# Designing a binder against a Flavobacteriaceae redoxin domain: a residue-by-residue walkthrough

The target is a redoxin domain-containing protein from Flavobacteriaceae, and the sequence shown may be one domain of it. The binder is a 90-residue, mostly helical miniprotein. All structures and all effects on binding described here are computed with a structure prediction model; none is measured.

Target: MAEVTTGQKAPDFKLVGTDLEPIQLSDYKGKNLILHFFPLAFTSVCTEQLCTANGEENDYASLNAEVAGVSVDSPFVLDKFAKENNLNFKLGSDFNRTVSKDYGVLFDGDFAGMTGFSMRSAFVIDGEGIIRYSETTDGKTLPSFENIKKTLQEIN

Starting design: SKRPRVKGAKPLPPAELKAMKAEMKQLLAMARRELKKVKNPADRKEIIELMKELRELRAEGTFSREDAMAVMDDLFETLLSPAMKRYRAQ

Predicted complex (target, then binder):
């Protein structure tokens, strides 16, 4: 499935939060959402991606923006990951892979006998549910936090 | 290896050390299989250097969980990048 791009309506989602309550796109209506996908919790690049986003919390708040992180890990794994890294934003489990597939970021190839994890990516979704930024990277490269912030600054 | 050791980390107890060495061996075997798929010479060189670092750590006889996980994680992430590149190019 092709990756969603700028100008498209963000695919709806319903993720399983670390408190086992749903996290839905409608939870962010009227706010900007920075949606991060990452392959596997507890790996160093995933940790860096999310901790960097966490460090932007005050700047994002001033831009009417919140972060959510997504991986295919179980909500229990994500809960421990969030707590160990003191993350102040929600992590949602895409255990069934449907949200990663809908966003076009599901890795459906073969890596070390594994498949079905989310490629490293970031999306900015405005308060009306429109994609304003999309980026998928190769492995160890983080999404551009500078470009994410520039995008947020351009949204009215 | 130029990787700094994690400060304050304790050496693994013998049973855990044995288990970690087995995990390192399995990761090296997986890395050899994945390396066969990697054609870019710079990517291959980086992977080979990390495999060497992991073999050297394993041979030291003792190490901390933190130091082992750092090398293993770096190797895993470095193998993932060319796999993602190949997938996205299709």
């Amino acid at each position: 499935m092709a990756e969603v791009t700028t100008g498209q309506k963000a695919p709806d989602f319903k993720l399983v939060g670390t408190d086992l309550e749903p996290i839905q796109l409608s939870d962010y209506k009227g706010k900007n959402l920075i949606l991060h996908f990452f392959p596997l919790a507890f790996t160093s690049v995933c940790t860096e991606q999310l901790c960097t986003a966490n460090g932007e919390e005050n700047d994002y708040a001033s831009l009417n923006a919140e972060v959510a992180g997504v991986s295919v890990d179980s909500p229990f794994v994500l809960d421990k990951f969030a707590k160990e890294n003191n993350l102040n934003f929600k992590l949602g489990s895409d255990f069934n892979r449907t949200v990663s597939k809908d966003y076009g970021v599901l890795f459906d190839g073969d890596f070390a006998g594994m498949t079905g994890f989310s490629m490293r990516s970031a999306f900015v979704i405005d308060g009306e549910g429109i994609i304003r930024y999309s980026e998928t990277t190769d492995g160890k490269t983080l999404p551009s936090f500078e470009n994410i912030k520039k995008t947020l600054q351009e949204i009215n | 290896s130029k990787r700094p050791r994690v400060k304050g980390a304790k050496p693994l107890p013998p049973a855990e050390l044995k288990a970690m060495k087995a995990e390192m061996k399995q990761l090296l075997a997986m890395a050899r299989r994945e390396l066969k798929k990697v054609k870019n010479p710079a990517d291959r060189k980086e992977i080979i250097e990390l495999m060497k670092e992991l073999r050297e750590l394993r041979a030291e006889g003792t190490f901390s969980r933190e130091d082992a996980m750092a090398v293993m994680d770096d190797l895993f992430e470095t193998l993932l990048s060319p796999a993602m590149k190949r997938y996205r190019a299709q």

The starting design sits on the target mainly through its third helix. The binder's Phe76, Leu79, Leu80, Ala83 and Met84 lie against a greasy patch that includes the target's Pro39, Leu40, Phe111, Phe117 and Met119. Further along, the binder's Tyr87 rests on the target loop around Phe107 to Gly109 and hydrogen-bonds to the backbone of Leu106 and Asp108.

Charged and polar contacts surround this core. The binder's Glu46 and Asp74 form salt bridges with the target's Lys140, Glu77 reaches the target's Arg120, and Arg88 reaches the target's Glu3 and Asp138. From helix 1, the binder's Met30 and Glu34 meet the target's Ala112, while Lys37 pairs with its Asp110.

Each step below applies its substitutions to the running best, which is the starting design at first. A variant replaces the running best only if it is predicted to improve on it.

## 1. Met84 to Phe

Binding to the target under Met84 to Phe, in helix 3, is predicted to be preserved, so the starting design stays the running best. Met84 lies on the target's Phe117 and Met119. Phe84 keeps both and also touches the target's Pro39, Phe107 and Gly139. An aromatic ring suits this greasy surface, but the wider contact brings no clear predicted gain by itself.

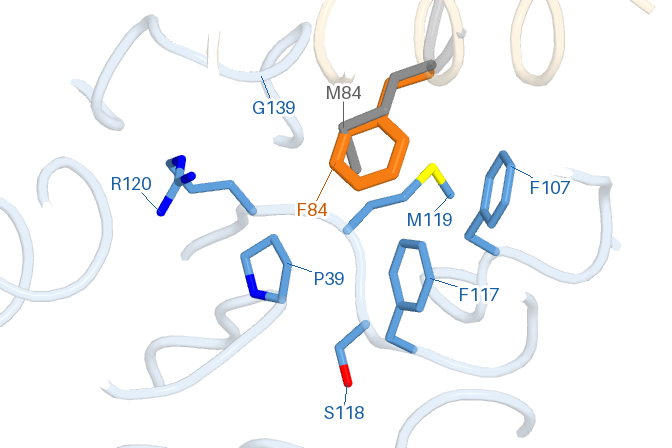
Binder Met84 (gray) to Phe (orange), with the target's Pro39, Phe107, Phe117, Ser118, Met119, Arg120 and Gly139 in blue. Here and below, any dashes link polar atoms that lie close in one sampled model; only those that persist from model to model count as bonds in the text.

## 2. Glu46 to Lys, Asp73 to Glu, Ala83 to Val

The variant with Glu46 to Lys, Asp73 to Glu and Ala83 to Val is predicted to bind the target far worse, and it is dropped. In the running best, Glu46 pairs with the target's Lys140, Asp73 hydrogen-bonds to the target's Ser44, and Ala83 rests on its Phe111. The model cannot place the variant with confidence, so there are no new contacts to compare. Lys46 would set two positive charges against each other, which may contribute, but the three substitutions are not separated.

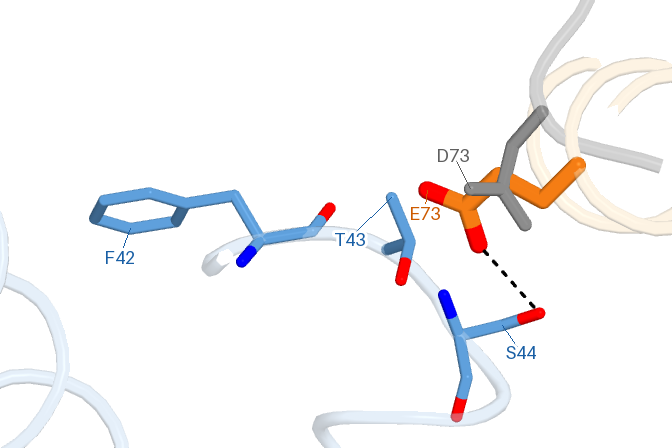
Binder Asp73 to Glu, with the target's Phe42, Thr43 and Ser44.

## 3. Phe76 to Asp

Carrying Phe76 to Asp, the complex with the target is predicted to be less stable than the running best, which stays unchanged. Phe76, in helix 3, packs against the target's Leu40, Phe111 and Met114. Asp76 keeps only a glancing contact with Phe111. The likely reason is that a small, negatively charged side chain is a poor partner for three greasy ones. The binder's Arg88 also loses its salt bridge with the target's Glu3.

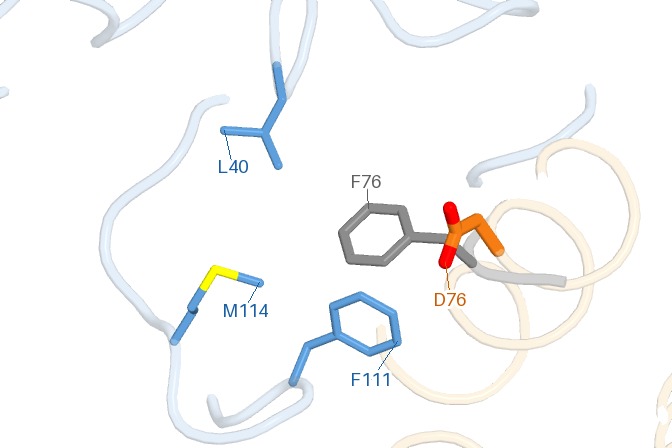
Binder Phe76 to Asp, with the target's Leu40, Phe111 and Met114.

## 4. Met30 to Trp, Phe76 to Val, Lys85 to Arg, Tyr87 to Trp

Met30 to Trp, Phe76 to Val, Lys85 to Arg and Tyr87 to Trp: annotated as probably a much worse binder, by prediction. The running best holds. All four residues touch the target: Met30 at Ala112, Phe76 in the greasy patch, Lys85 at Asp138 and Tyr87 on the Phe107 loop. The variant's placement is too uncertain to read its contacts. Val76 is smaller than Phe and may fill the patch less well, but the blame cannot be assigned to any one substitution.

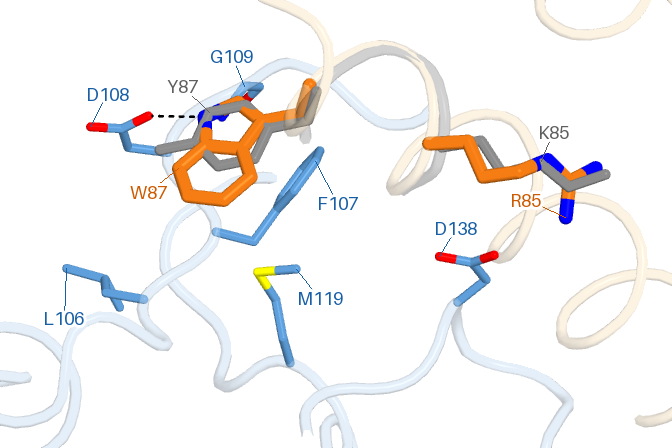
Binder Tyr87 to Trp and Lys85 to Arg, with the target's Leu106, Phe107, Asp108, Gly109, Met119 and Asp138.

## 5. Lys37 to Thr, Phe76 to Tyr, Ala83 to Phe, Tyr87 to Arg

With Lys37 to Thr, Phe76 to Tyr, Ala83 to Phe and Tyr87 to Arg installed, the design is expected to prove a far inferior binder, and it is not carried forward. Lys37 is the salt-bridge partner of the target's Asp110, and an uncharged Thr cannot replace that pairing. This is one plausible cause among several, since Arg87 also removes the aromatic ring from the Phe107 loop. No reliable pose emerges to show which matters most.

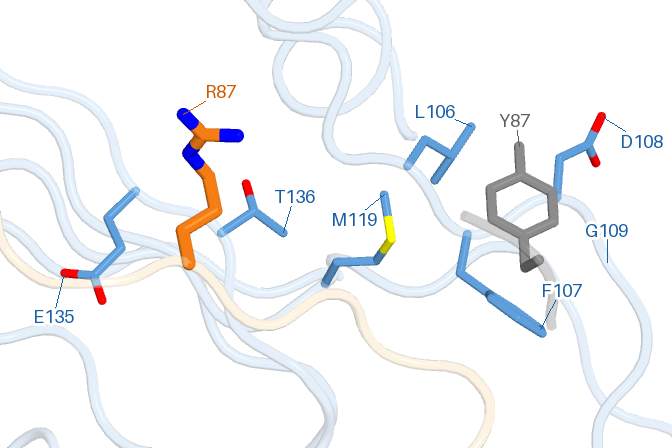
Binder Tyr87 to Arg, the variant laid onto the earlier design's pose, with the target's Leu106, Phe107, Asp108, Gly109, Met119, Glu135 and Thr136.

## 6. Gln26 to Asn, Leu27 to Thr, Glu77 to Asp

Binding to the target under Gln26 to Asn, Leu27 to Thr and Glu77 to Asp is predicted to be improved, and this variant becomes the running best. Positions 26 and 27, in helix 1, have no steady target contact before or after. Glu77 gives up its hydrogen bonds to Thr43 and the backbone of Val45 and its salt bridge with Arg120; the shorter Asp77 still packs on the target's Val45 and Lys140. Elsewhere, the binder's Ser81 gains hydrogen bonds to the backbone of the target's Gly139 and Lys140. The contacts do not settle why the sum is favorable, nor which substitution matters.

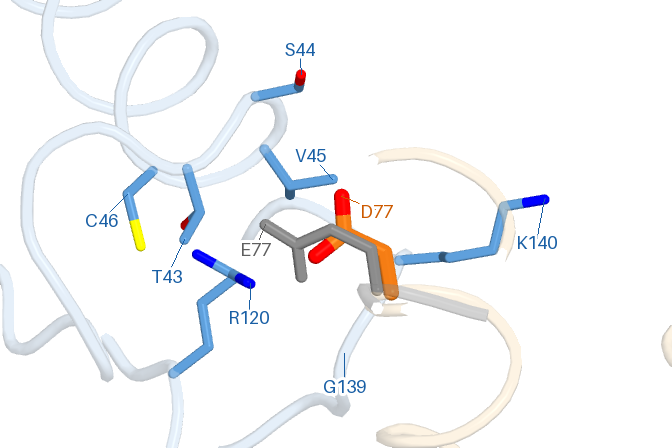
Binder Glu77 to Asp, with the target's Thr43, Ser44, Val45, Cys46, Arg120, Gly139 and Lys140.

## 7. Met72 to Ala

The Met72 to Ala variant is predicted to bind the target about as well, so the running best from step 6 stays in place. Met72 is at the start of the helix 3 stretch that faces the target, but it makes no steady contact, and neither does Ala72. Trimming a side chain that the target does not feel plausibly changes little.

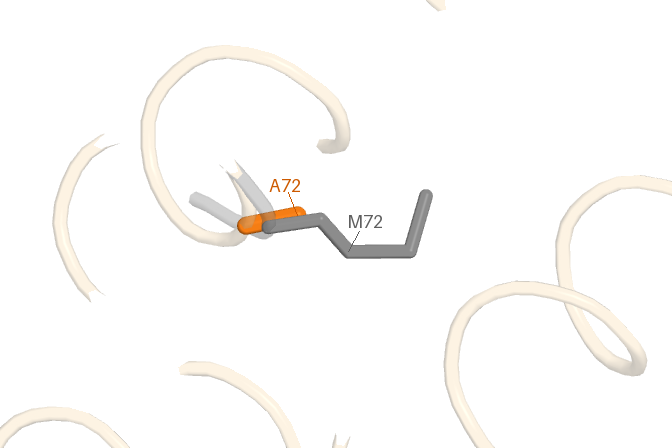
Binder Met72 to Ala, with no target residue close enough to be drawn.

## 8. Met30 to Phe

Carrying Met30 to Phe, the complex with the target is predicted to be less stable than the running best, and the substitution is dropped. Met30, in helix 1, packs on the target's Ala112. Phe30 keeps that contact and adds Phe111, so the contact list alone does not explain the loss. A bulkier, stiffer ring may simply fit less comfortably here than a flexible Met.

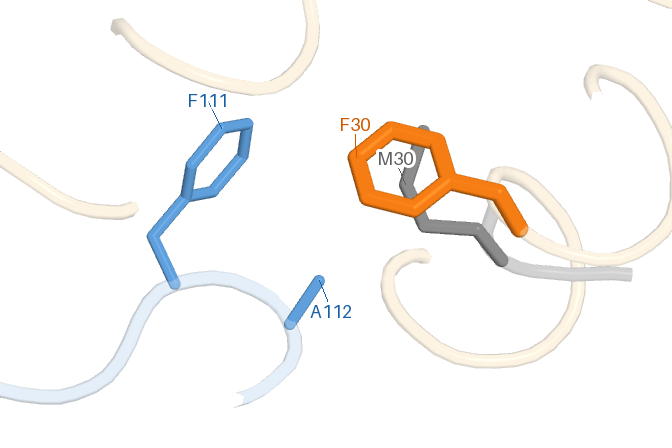
Binder Met30 to Phe, with the target's Phe111 and Ala112.

## 9. Phe76 to Ile, Asp77 to Glu, Ser81 to Gly, Tyr87 to Trp

Phe76 to Ile, Asp77 to Glu, Ser81 to Gly and Tyr87 to Trp: probably a worse binder, according to the prediction. The running best keeps its place. Glu77, a return to the starting residue, recovers the salt bridge with the target's Arg120 and the hydrogen bond to Thr43. Trp87 still covers the Phe107 loop, but Ile76 keeps only Phe111. Gly81 has no side chain to replace Ser81's hydrogen bonds to the target's Asp138 and the backbone of Gly139 and Lys140, which may outweigh what is regained. The four effects remain entangled.

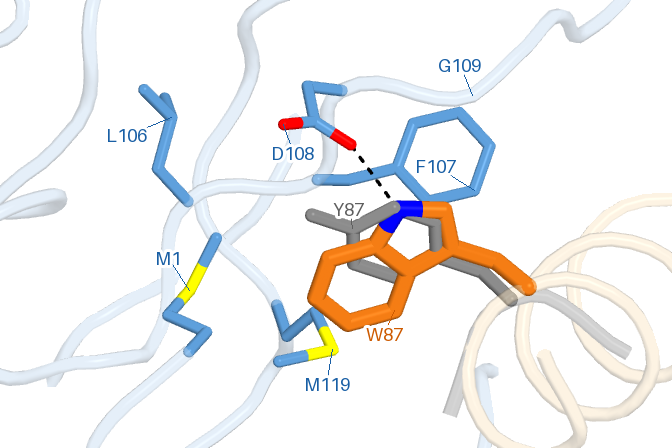
Binder Tyr87 to Trp, with the target's Met1, Leu106, Phe107, Asp108, Gly109 and Met119.

## 10. Met30 to Gln, Glu46 to Leu, Asp74 to Glu, Phe76 to Gln

With Met30 to Gln, Glu46 to Leu, Asp74 to Glu and Phe76 to Gln installed, the design is expected to prove a far inferior binder, and the running best is kept. Glu46 and Asp74 both pair with the target's Lys140; Leu46 cannot, while Glu74 keeps the charge. Gln76 places a polar group among the target's Leu40, Phe111 and Met114, a likely handicap. The model settles on no dependable pose, so individual contributions stay unknown.

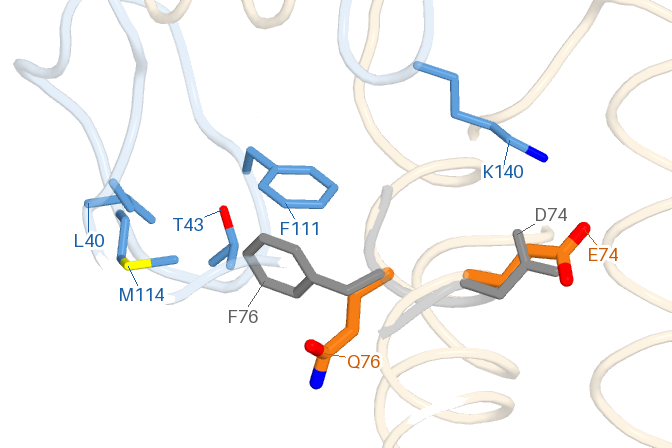
Binder Phe76 to Gln and Asp74 to Glu, the variant laid onto the earlier design's pose, with the target's Leu40, Thr43, Phe111, Met114 and Lys140.

## 11. Met30 to Trp, Glu46 to Asp, Phe76 to Lys, Tyr87 to Trp

Binding to the target under Met30 to Trp, Glu46 to Asp, Phe76 to Lys and Tyr87 to Trp is predicted to be severely impaired, and nothing is carried forward. Asp46 preserves the negative charge facing the target's Lys140. Lys76, however, brings a positive charge to the greasy patch that Phe76 covers, which may well hurt. Again the pose is too uncertain to trace the loss to one position.

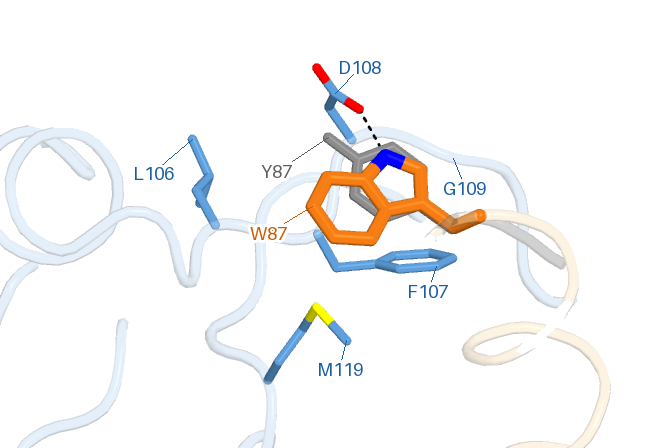
Binder Tyr87 to Trp, with the target's Leu106, Phe107, Asp108, Gly109 and Met119.

## 12. Met30 to Thr, Glu34 to Thr, Thr78 to Ile

The variant with Met30 to Thr, Glu34 to Thr and Thr78 to Ile is predicted to bind the target far worse, leaving the running best as it is. Glu34 packs on the target's Phe111 and Ala112 and hydrogen-bonds to the backbone of Ala112, while Thr78 hydrogen-bonds to Lys140. The side chain of Ile78 cannot form such a bond, a possible part of the loss. The variant's own contacts cannot be read with confidence.

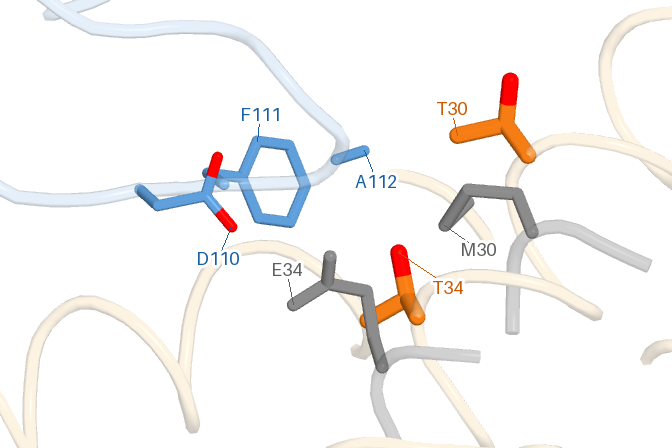
Binder Glu34 to Thr and Met30 to Thr, with the target's Asp110, Phe111 and Ala112.

## 13. Glu49 to Ala, Thr78 to Asn, Met84 to Phe, Arg88 to Met

Carrying Glu49 to Ala, Thr78 to Asn, Met84 to Phe and Arg88 to Met, the complex with the target is predicted to be more stable than the running best, and it takes over that role. Position 49 touches nothing on the target. Asn78 keeps the hydrogen bond to Lys140. Phe84 spreads over the target's Pro39, Phe107, Phe117, Met119, Asp138 and Gly139, and Met88 stays on Met119 but loses Arg88's hydrogen bond to the backbone of Thr136.

The binder's Glu46 and Asp74 also lose their salt bridges with Lys140. Broader greasy contact may compensate, though Met84 to Phe alone is neutral in step 1, and the four substitutions are not separated.

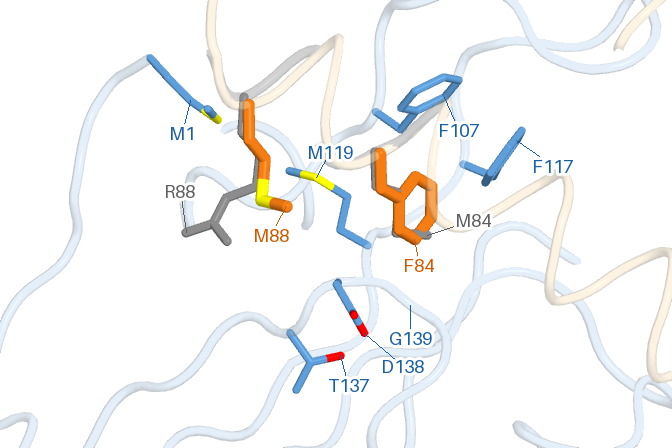
Binder Met84 to Phe and Arg88 to Met, with the target's Met1, Phe107, Phe117, Met119, Thr137, Asp138 and Gly139.

## 14. Leu80 to Tyr

Leu80 to Tyr: probably a much worse binder, as predicted. The running best from step 13 stands. Leu80, in the middle of helix 3, packs on the target's Phe111 and Phe117. Tyr is larger and carries a polar hydroxyl, so it probably does not fit where a compact, greasy Leu does. Since this is the only substitution, the predicted loss belongs to it, even though the variant's pose is unreliable.

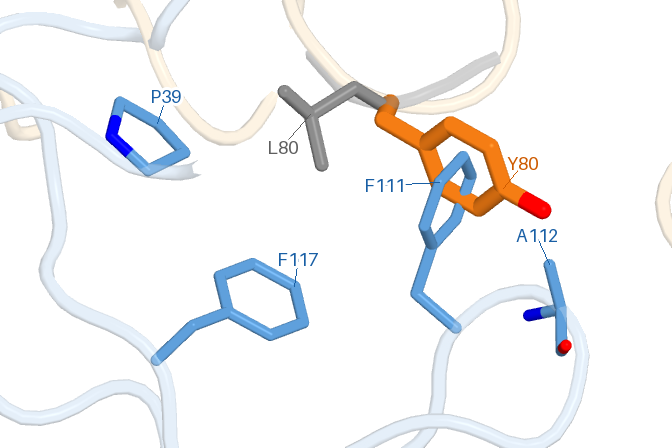
Binder Leu80 to Tyr, the variant laid onto the earlier design's pose, with the target's Pro39, Phe111, Ala112 and Phe117.

## 15. Phe76 to Asp, Ala83 to Arg, Met88 to Leu

With Phe76 to Asp, Ala83 to Arg and Met88 to Leu installed, the design is expected to prove a far inferior binder, and it is set aside. Phe76 now packs on the target's Thr43 and Phe111, Ala83 on Phe111, and Met88 on Met119. Asp76 is already unfavorable alone in step 3, and the charge it brings probably hurts here too. How much Arg83 or Leu88 adds is unclear without a confident pose.

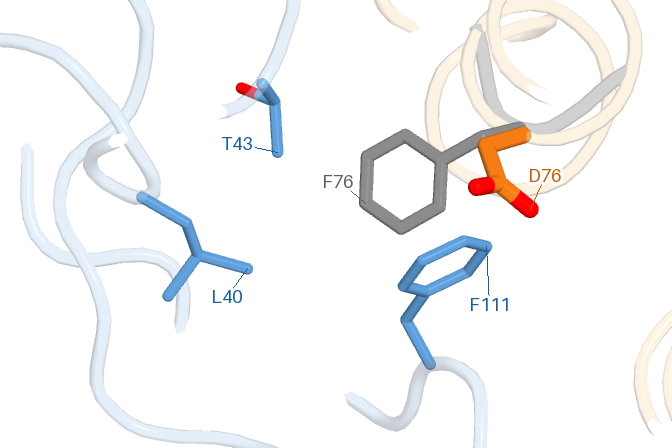
Binder Phe76 to Asp, the variant laid onto the earlier design's pose, with the target's Leu40, Thr43 and Phe111.

## 16. Pro82 to Ala

Binding to the target under Pro82 to Ala is predicted to be improved, and the variant becomes the running best. Position 82 is in helix 3 but has no steady target contact with either residue. The one contact gained is next door, where the binder's Ala83 now also packs on the target's Phe107. Ala is far more at home within a helix than Pro, so the benefit may come through the helix itself.

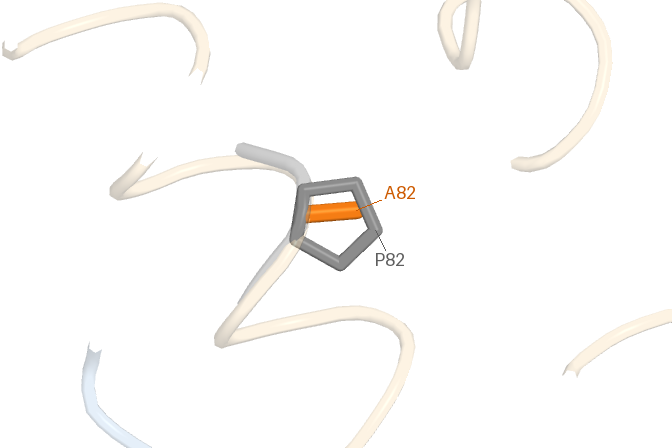
Binder Pro82 to Ala, with no target residue close enough to be drawn.

## The final design

The variant from step 16 is the overall best, predicted to be far better than the starting design. It combines the substitutions of steps 6, 13 and 16.

Final design: SKRPRVKGAKPLPPAELKAMKAEMKNTLAMARRELKKVKNPADRKEIIALMKELRELRAEGTFSREDAMAVMDDLFDNLLSAAFKRYMAQ

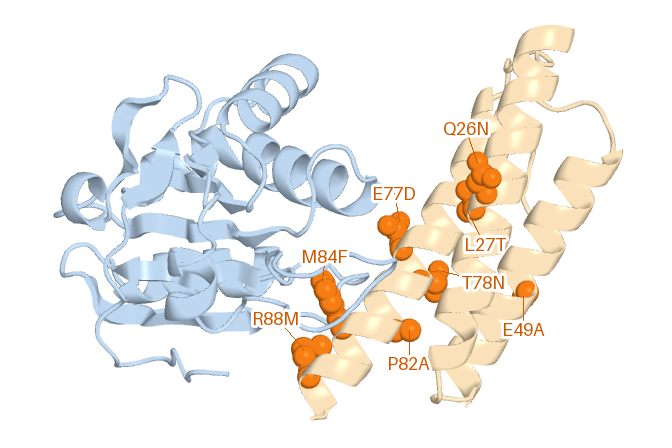
The whole final complex, with the target in pale blue, the binder in pale orange and the side chains that differ from the start as orange spheres.

## What this target wants from a binder

The predictions favor a helix that lays a greasy stripe over the target's Pro39, Phe107, Phe111, Phe117 and Met119. Position 76 favors Phe: Asp alone is predicted to be worse, and every other replacement appears only in losing combinations. Position 80 favors Leu over Tyr. Position 84 accepts Met or Phe, with Phe part of a favorable combination. Position 83 is best left as a small Ala, although its replacements are never tested alone.

Tyr87 is worth keeping on the Phe107 loop, with the same caution, since Trp and Arg are tried there only alongside other changes. In helix 1, Met30 is favored over Phe, while Glu34 and Lys37 serve the target's Ala112 backbone and Asp110. Position 78 suits a side chain that can hydrogen-bond to Lys140, such as Thr or Asn.

What to avoid, on these predictions, is charge or polarity in the greasy stripe and extra bulk at tight positions. Salt bridges to Lys140 look less essential, because the design improves in step 13 while losing two of them. Finally, residues that never touch the target can still matter, as Pro82 to Ala suggests, so a well-formed helix deserves as much attention as the contacts it carries.